# Fitting a minibinder to the strand and helices of Rpo4

How do you cover a surface where greasy helical side chains lie beside an exposed strand edge, with lysines and glutamates scattered around both? A binder must bury the hydrocarbon while compensating polar groups for the water they lose. That is the problem posed by subunit Rpo4 of DNA-directed RNA polymerase from Candidatus Aenigmatarchaeota archaeon.

Target sequence: MIIKNKIPISNSEAKNILIKKMKKRELNYEQQLAYEYLKNTTKLSKADADKLMLELKETGLNEEQLINVINLMPENEQLLKLILNKEKSIKPDKLSNILKILKKYT

Starting minibinder, 79 residues: GNYNFALYKDKKNDEFIDDEEEEKEYKKVIKELKSSSKYKDKSDIEKKFIHQGVVAYALAEDKEEKKEILKELKKFVNQ

The two are predicted to dock like this:
């Protein structure tokens, strides 16, 4: 998928963007649906999400992978593999290391 | 590779890209995904990831982005 002139963001950052927008005007329907989802599911602050992204980057995940992993916070290797389904092969050491890092933030 | 249900912002500012109002197909998409026989067997966290994808679909700026997100959602649900 090619997404031009856009960058992926963590759910923590997305939540903050919507909160800031709500101070200026009403959210449209889709934005309100997104806010309700993010309000109920996003536990990490943006500061902690950014810190987690930096730590996970050292495992070799690219930016898109990092964001999808931190938005879900998978509990086990099976779920982590599911998110990274398109990888040809992922070494068990890498999966274990990712989960170890994620646990620091739960 | 990975499944990608991340939300996106404009590179130039801290706003979501598409502020246009579109007819809400959100409920139709949710209904279609939940009608899959494999949806019932998904764990709570897998259902959360599906919900993340539907939110990404709702906020996507154009039809090509929506089409790709929906394609990935269907793959994930029916996996």
């Amino acid at each position: 998928m090619i997404i031009k002139n856009k960058i992926p963001i963590s759910n923590s950052e997305a939540k903050n963007i919507l909160i800031k927008k709500m101070k200026k005007r009403e959210l449209n329907y889709e934005q309100q649906l997104a806010y309700e989802y993010l309000k109920n599911t996003t536990k990490l602050s943006k500061a902690d999400a950014d810190k987690l992204m930096l730590e996970l980057k050292e495992t070799g995940l690219n930016e898109e992978q990092l964001i999808n992993v931190i938005n879900l916070m998978p509990e086990n290797e099976q779920l982590l593999k599911l998110i990274l389904n398109k990888e040809k092969s992922i070494k068990p050491d890498k999966l274990s290391n990712i989960l170890k890092i994620l646990k620091k933030y739960t | 590779g990975n499944y990608n249900f991340a939300l996106y912002k404009d590179k130039k500012n801290d706003e979501f890209i598409d502020d246009e109002e579109e007819e809400k197909e959100y409920k139709k998409v949710i209904k279609e995904l939940k009608s899959s026989s494999k949806y019932k067997d998904k764990s709570d966290i897998e259902k959360k990831f599906i919900h993340q994808g539907v939110v990404a679909y709702a906020l996507a700026e154009d039809k090509e982005e929506k089409k790709e997100i929906l394609k990935e959602l269907k793959k994930f649900v029916n996996q």

All structures and binding changes here are computed, and none has been checked by measurement. Each design is compared with the parent sequence, meaning the best one so far. Target residues are labelled as such, and all others are the binder's.

## The N-terminal loops and the rim

If Leu7→Trp, Phe16→Met and His51→Met are introduced together, the predicted verdict for binding is severe impairment. In the parent sequence, loop residue Leu7 meets target Ala14 and Leu38, loop residue Phe16 covers target Ala14, Ile17 and Leu18, and His51 in helix 3 rests on target Tyr37. The variant cannot be placed reliably, and no single substitution can be blamed.

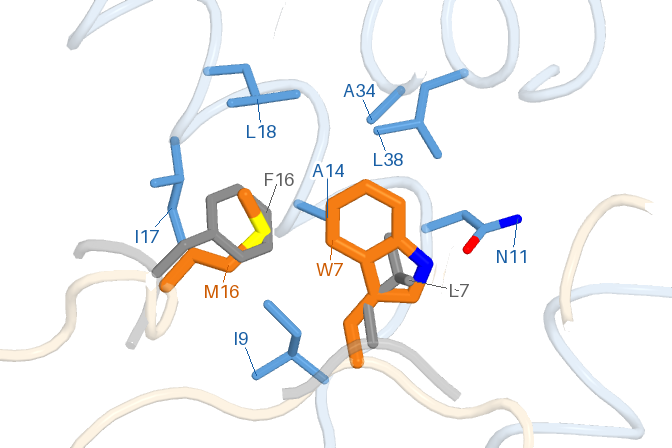
Leu7→Trp and Phe16→Met near target Ala14, Ile17, Leu18 and Leu38, with old side chains gray, new ones orange and target residues blue. In every panel, a dashed line is a polar contact in that particular model; the description keeps to bonds found in a majority of the models.

Our model suggests that Glu61→Pro enhances recognition of the target, so it is carried forward. This loop position gives up a salt bridge with target Lys6 for a glancing contact, which does not explain the gain. Proline may help by stiffening the loop.

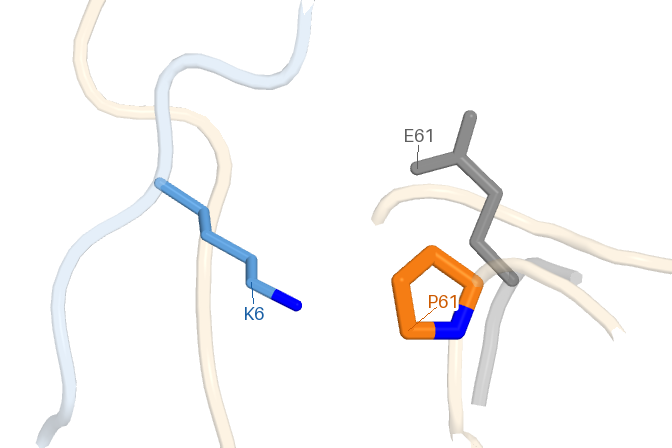
Glu61→Pro beside target Lys6.

Introduced into this binder, Phe76→Tyr is a predicted setback for binding. The phenylalanine in helix 4 lies against target Leu82, whereas tyrosine only grazes target Leu82 and Asn85. N-terminal hydrogen bonds to target Asn68 and Ile83 also disappear. The added hydroxyl may suit this nonpolar contact poorly.

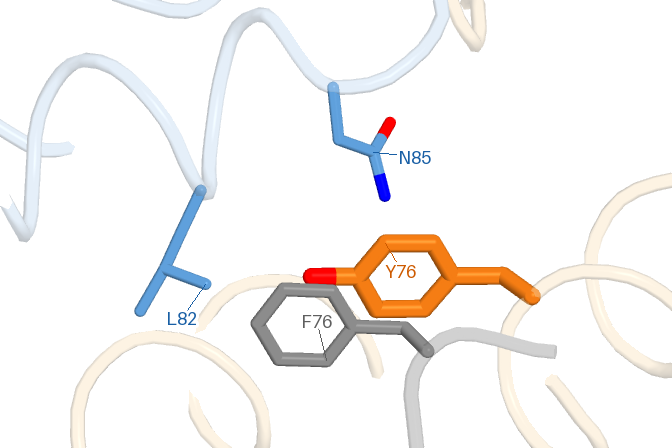
Phe76→Tyr with target Leu82 and Asn85.

If Asp18→Tyr, Ala58→Asn and Leu59→Ile are combined, the expected verdict is weaker binding. Loop residue Tyr18 gains packing against target Lys21 and Gln31, and position 58 in helix 3 stays on target Glu30. Its neighbour at 59 leaves target Gln31 and Ala34 for target Glu30. The individual effects cannot be separated.

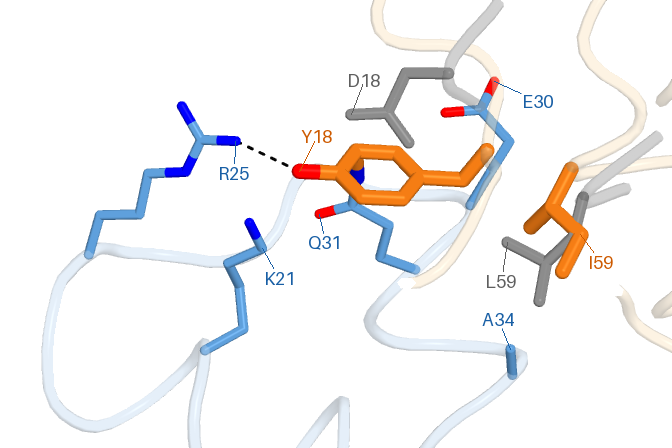
Asp18→Tyr and Leu59→Ile among target Lys21, Glu30, Gln31 and Ala34.

Our model suggests that Phe16→Ile improves recognition, and it joins the parent sequence. Isoleucine covers the same target Ala14, Ile17 and Leu18, while Asp18 and Glu23 gain hydrogen bonds to target Asn28 and Glu30, respectively. The smaller side chain may let the loop settle more comfortably.

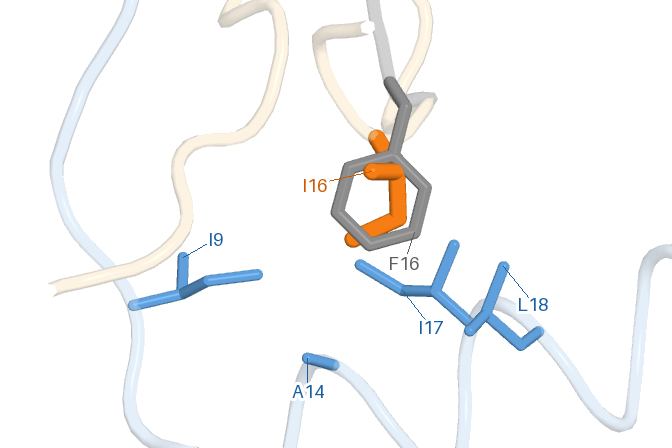
Phe16→Ile with target Ala14, Ile17 and Leu18.

## Along helix 3

Introduced into this binder, Leu59→Phe is a large setback for predicted binding. Leucine touches target Glu30 and Gln31, while the ring reaches target Leu18, Gln31 and Ala34. That looks attractive, but Leu7 loses target Leu38, and the new hydrogen bonds from Asp18 and Glu23 vanish. Accommodating the ring may disturb its surroundings.

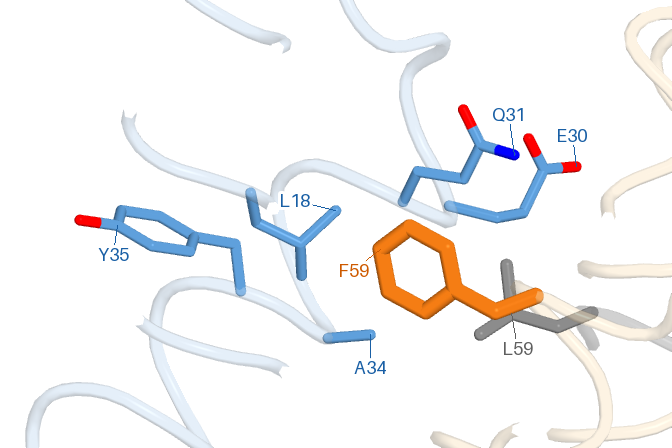
Leu59→Phe among target Leu18, Glu30, Gln31 and Ala34.

If Phe49→Met is introduced, the computed verdict for binding is impairment. Methionine retains the contacts with target Leu72 and Ile83 and adds target Leu82. Extra reach need not mean better fit: a flexible chain probably fills this hydrophobic patch less effectively than a rigid ring.

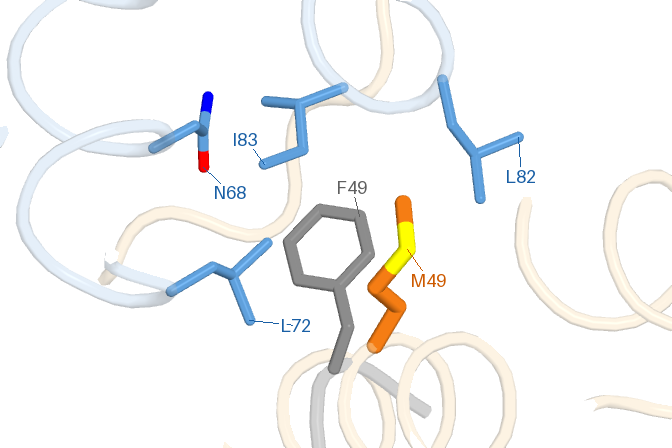
Phe49→Met with target Leu72, Leu82 and Ile83.

Our model suggests that Phe49→Ile greatly hinders recognition. Isoleucine keeps target Leu72 but loses target Ile83. Taken with methionine, this implies that being hydrophobic is not enough here, and that length and shape both matter.

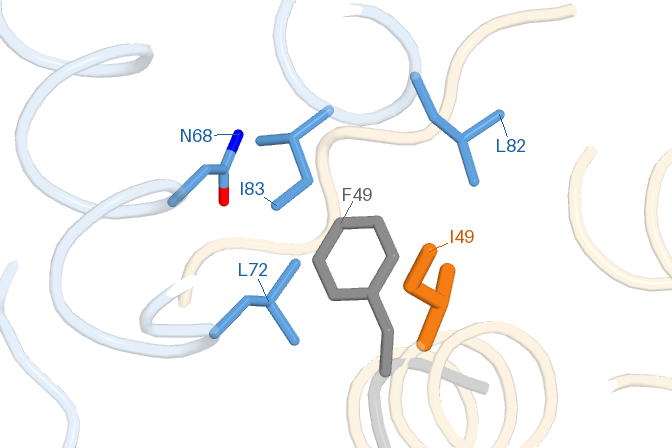
Phe49→Ile with target Asn68, Leu72, Leu82 and Ile83.

Introduced into this binder, Lys48→Arg is a predicted improvement for binding, and it is kept. Arginine preserves the backbone hydrogen bond to target Tyr37 and the contacts with target Thr41 and Leu72. It also leans against target Tyr37 and hydrogen-bonds to the backbone of target Leu72. Its flat, donor-rich guanidinium group plausibly accounts for the gain.

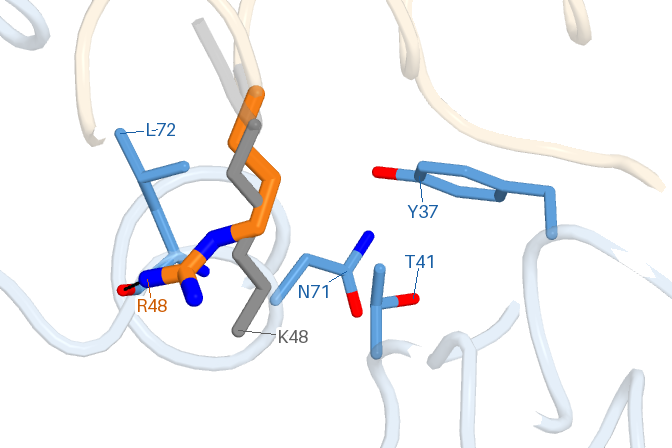
Lys48→Arg among target Tyr37, Thr41 and Leu72.

If Leu59→Arg is introduced, binding is expected to be severely impaired. Leucine's contact with target Glu30 and Gln31 might seem to invite a positive charge, yet no dependable bound arrangement emerges. As with phenylalanine, the larger side chain may be hard to accommodate.

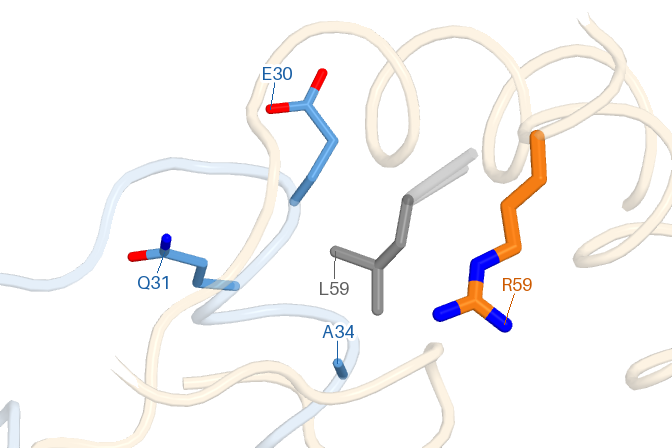
Leu59→Arg laid onto the earlier design's pose, near target Glu30, Gln31 and Ala34.

## From the strand edge to helix 1

Our model suggests that Leu7→Val strongly hinders recognition. The backbone hydrogen bond with target Ile9 survives, as does contact with target Ala14, but valine rests against target Ile9 and no longer reaches target Leu38. Leucine's extra length appears to matter.

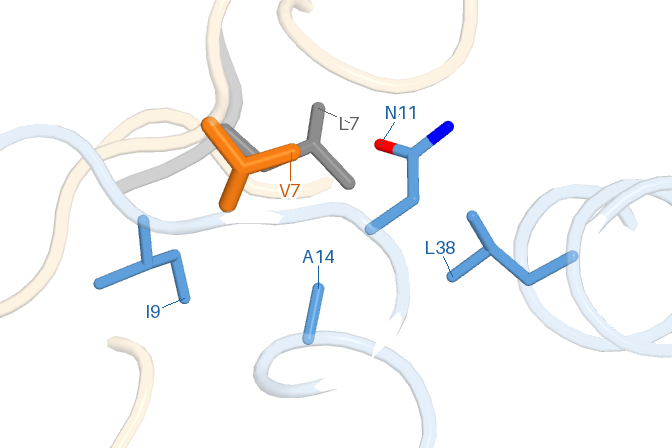
Leu7→Val with target Ile9, Ala14 and Leu38.

Introduced into helix 1, Tyr26→Leu is about neutral for predicted binding and is not retained. Both side chains touch target Tyr29, with leucine exchanging target Leu33 for target Glu30. The aromatic ring seems dispensable.

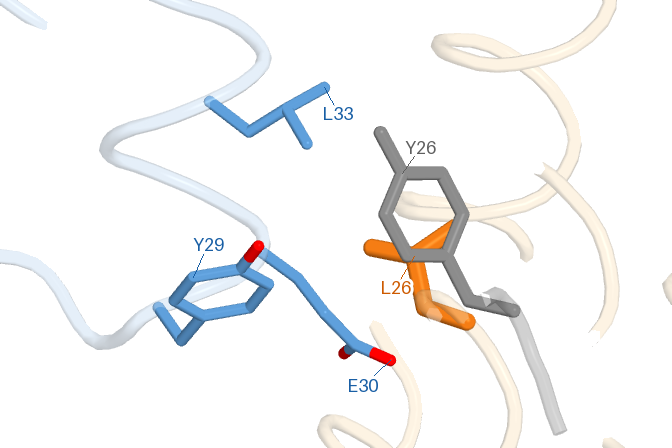
Tyr26→Leu beside target Tyr29, Glu30 and Leu33.

If Asp19→Trp is introduced, the modelled verdict for binding is severe impairment. Either residue merely brushes target Glu30 from this loop, so the contacts offer no explanation. An exposed indole or an altered loop preference could be responsible.

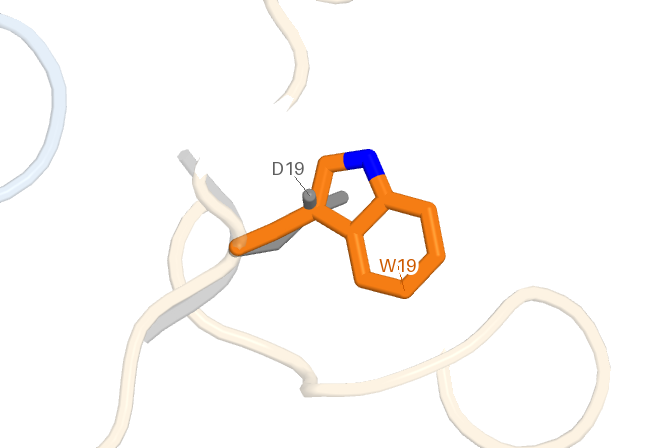
Asp19→Trp, with no target residue close enough to be drawn.

Our model suggests that Glu22→Asn leaves recognition essentially unchanged, and the parent sequence stands. This helix 1 position goes from a faint contact with target Glu30 to a backbone hydrogen bond with it. Meanwhile Arg48 loses its bond to target Tyr37, perhaps cancelling any benefit.

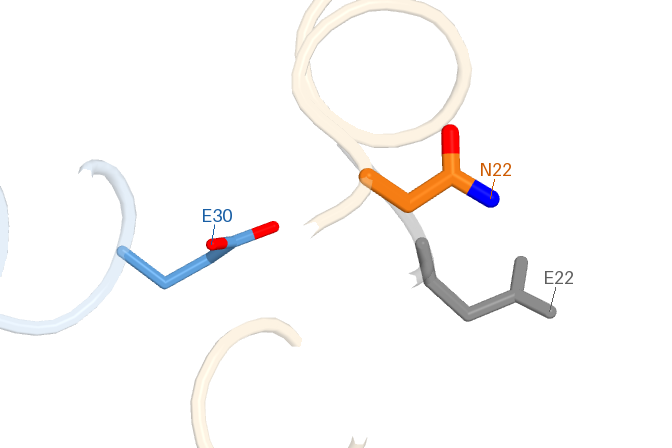
Glu22→Asn beside target Glu30.

## Around the paired strands and the neighbouring helices

Introduced together, Ala6→Pro, Asp10→Ala and Glu15→Gly are a predicted improvement for binding, and all are carried forward. Loop position 6 moves from target Ile67 to target Glu64, strand position 10 still skims target Asn5, and loop position 15 loses its light contact with target Ile17 and Lys21. The whole pose shifts, with Asn4 now bonding to the backbone of target Ile83 and Leu59 lying against target Ile9, Ala14, Ile17 and Leu18. Altered backbone flexibility may be the cause, but the credit belongs to the group.

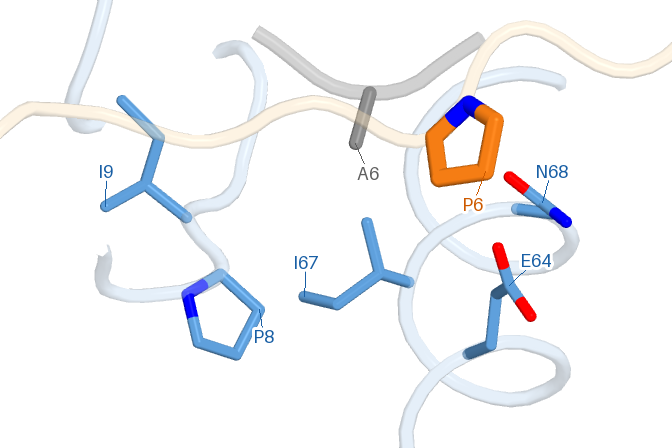
Ala6→Pro near target Glu64, Ile67 and Asn68.

If the reversion Ile16→Phe is introduced, the predicted verdict for binding is little change, and isoleucine stays. In the shifted pose Ile16 has no persistent partner, while phenylalanine reaches target Arg25 and Gln31. The earlier preference for isoleucine apparently depends on the pose.

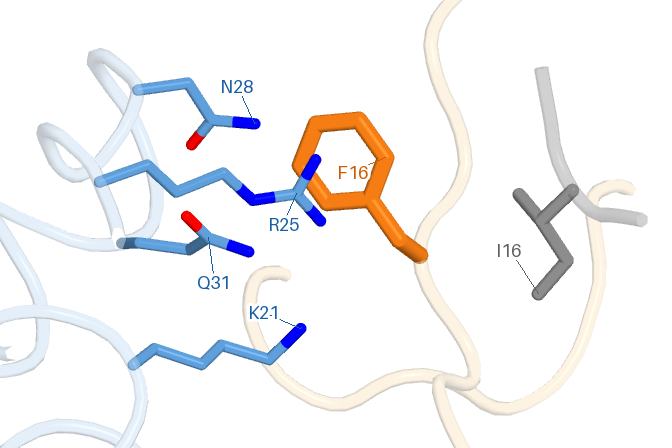
Ile16→Phe near target Arg25 and Gln31, with the old binder laid onto the new pose.

Our model suggests that Ile30→Lys, Leu59→Ala and Pro61→Arg together greatly hinder recognition. In the parent sequence, Ile30 in helix 1 meets target Tyr29 and Leu33, Leu59 covers its nonpolar patch, and Pro61 lies against target Lys6. The variant yields no trustworthy complex. Lost hydrophobic burial and charge repulsion are both plausible, but neither is isolated.

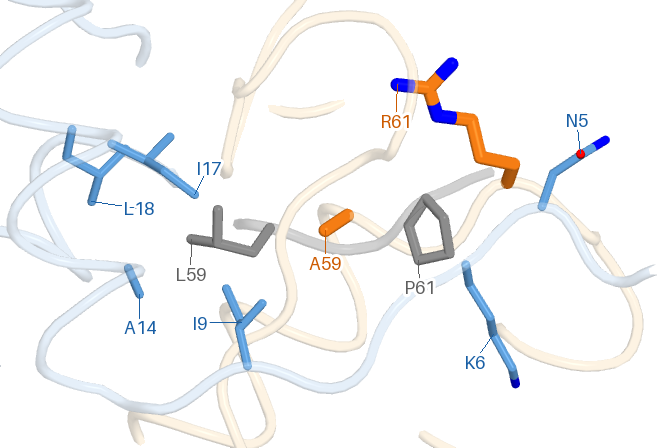
Leu59→Ala and Pro61→Arg laid onto the earlier design's pose, near target Lys6, Ile9, Ala14, Ile17 and Leu18.

Introduced into this binder, Lys11→Glu is an expected setback for binding. Lysine, in the loop just past the strand, pairs backbone to backbone with target Asn5 and touches target Ile7. Glutamate still hydrogen-bonds to target Asn5 but loses both the backbone pairing and target Ile7, suggesting that the strand end frays.

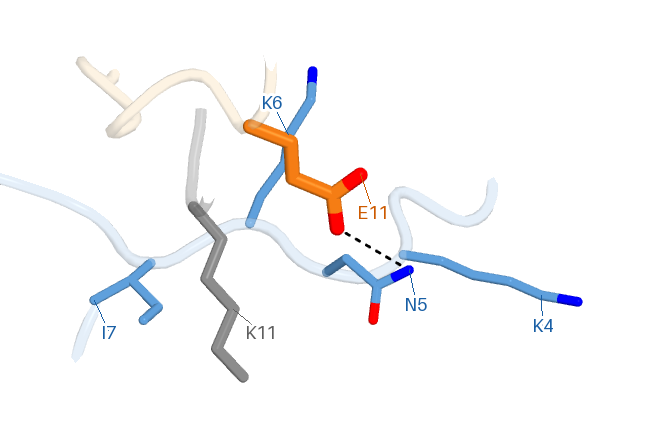
Lys11→Glu alongside target Lys4, Asn5, Lys6 and Ile7.

## The whole interface

The best design overall carries Ala6→Pro, Asp10→Ala, Glu15→Gly, Phe16→Ile, Lys48→Arg and Glu61→Pro, and its predicted binding is far better than that of the starting design.

Final sequence: GNYNFPLYKAKKNDGIIDDEEEEKEYKKVIKELKSSSKYKDKSDIEKRFIHQGVVAYALAPDKEEKKEILKELKKFVNQ

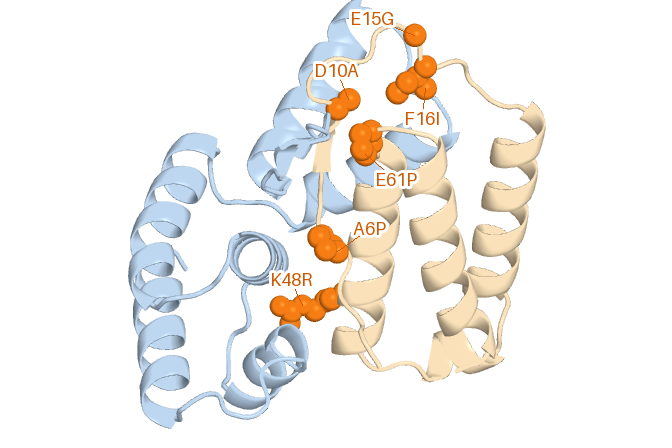
The final complex, with the target pale blue, the binder pale orange and side chains that differ from the start as orange spheres.

The predictions favor a binder that pairs its backbone with the target's strand edge, through Leu7, Lys9 and Lys11, and covers the adjoining helices with closely fitted hydrophobic side chains. That means leucine at 7 and 59, and phenylalanine at 49 against target Leu72, Leu79 and Ile83. Arginine is preferred at 48, where it ends up bonding to the backbone of target Leu72 and forming a salt bridge with target Glu75. Proline is favored at 61, as is the combination of Pro6, Ala10 and Gly15.

Positions 22 and 26, and 16 in the final pose, tolerate the alternatives tried. The predictions argue against shortening Leu7, replacing the ring at 49, enlarging or charging Leu59, reversing the charge at 11, and placing tyrosine at 76 or tryptophan at 19. They also favor judging the interface as a whole, since a substitution can gain contacts locally and still weaken predicted binding.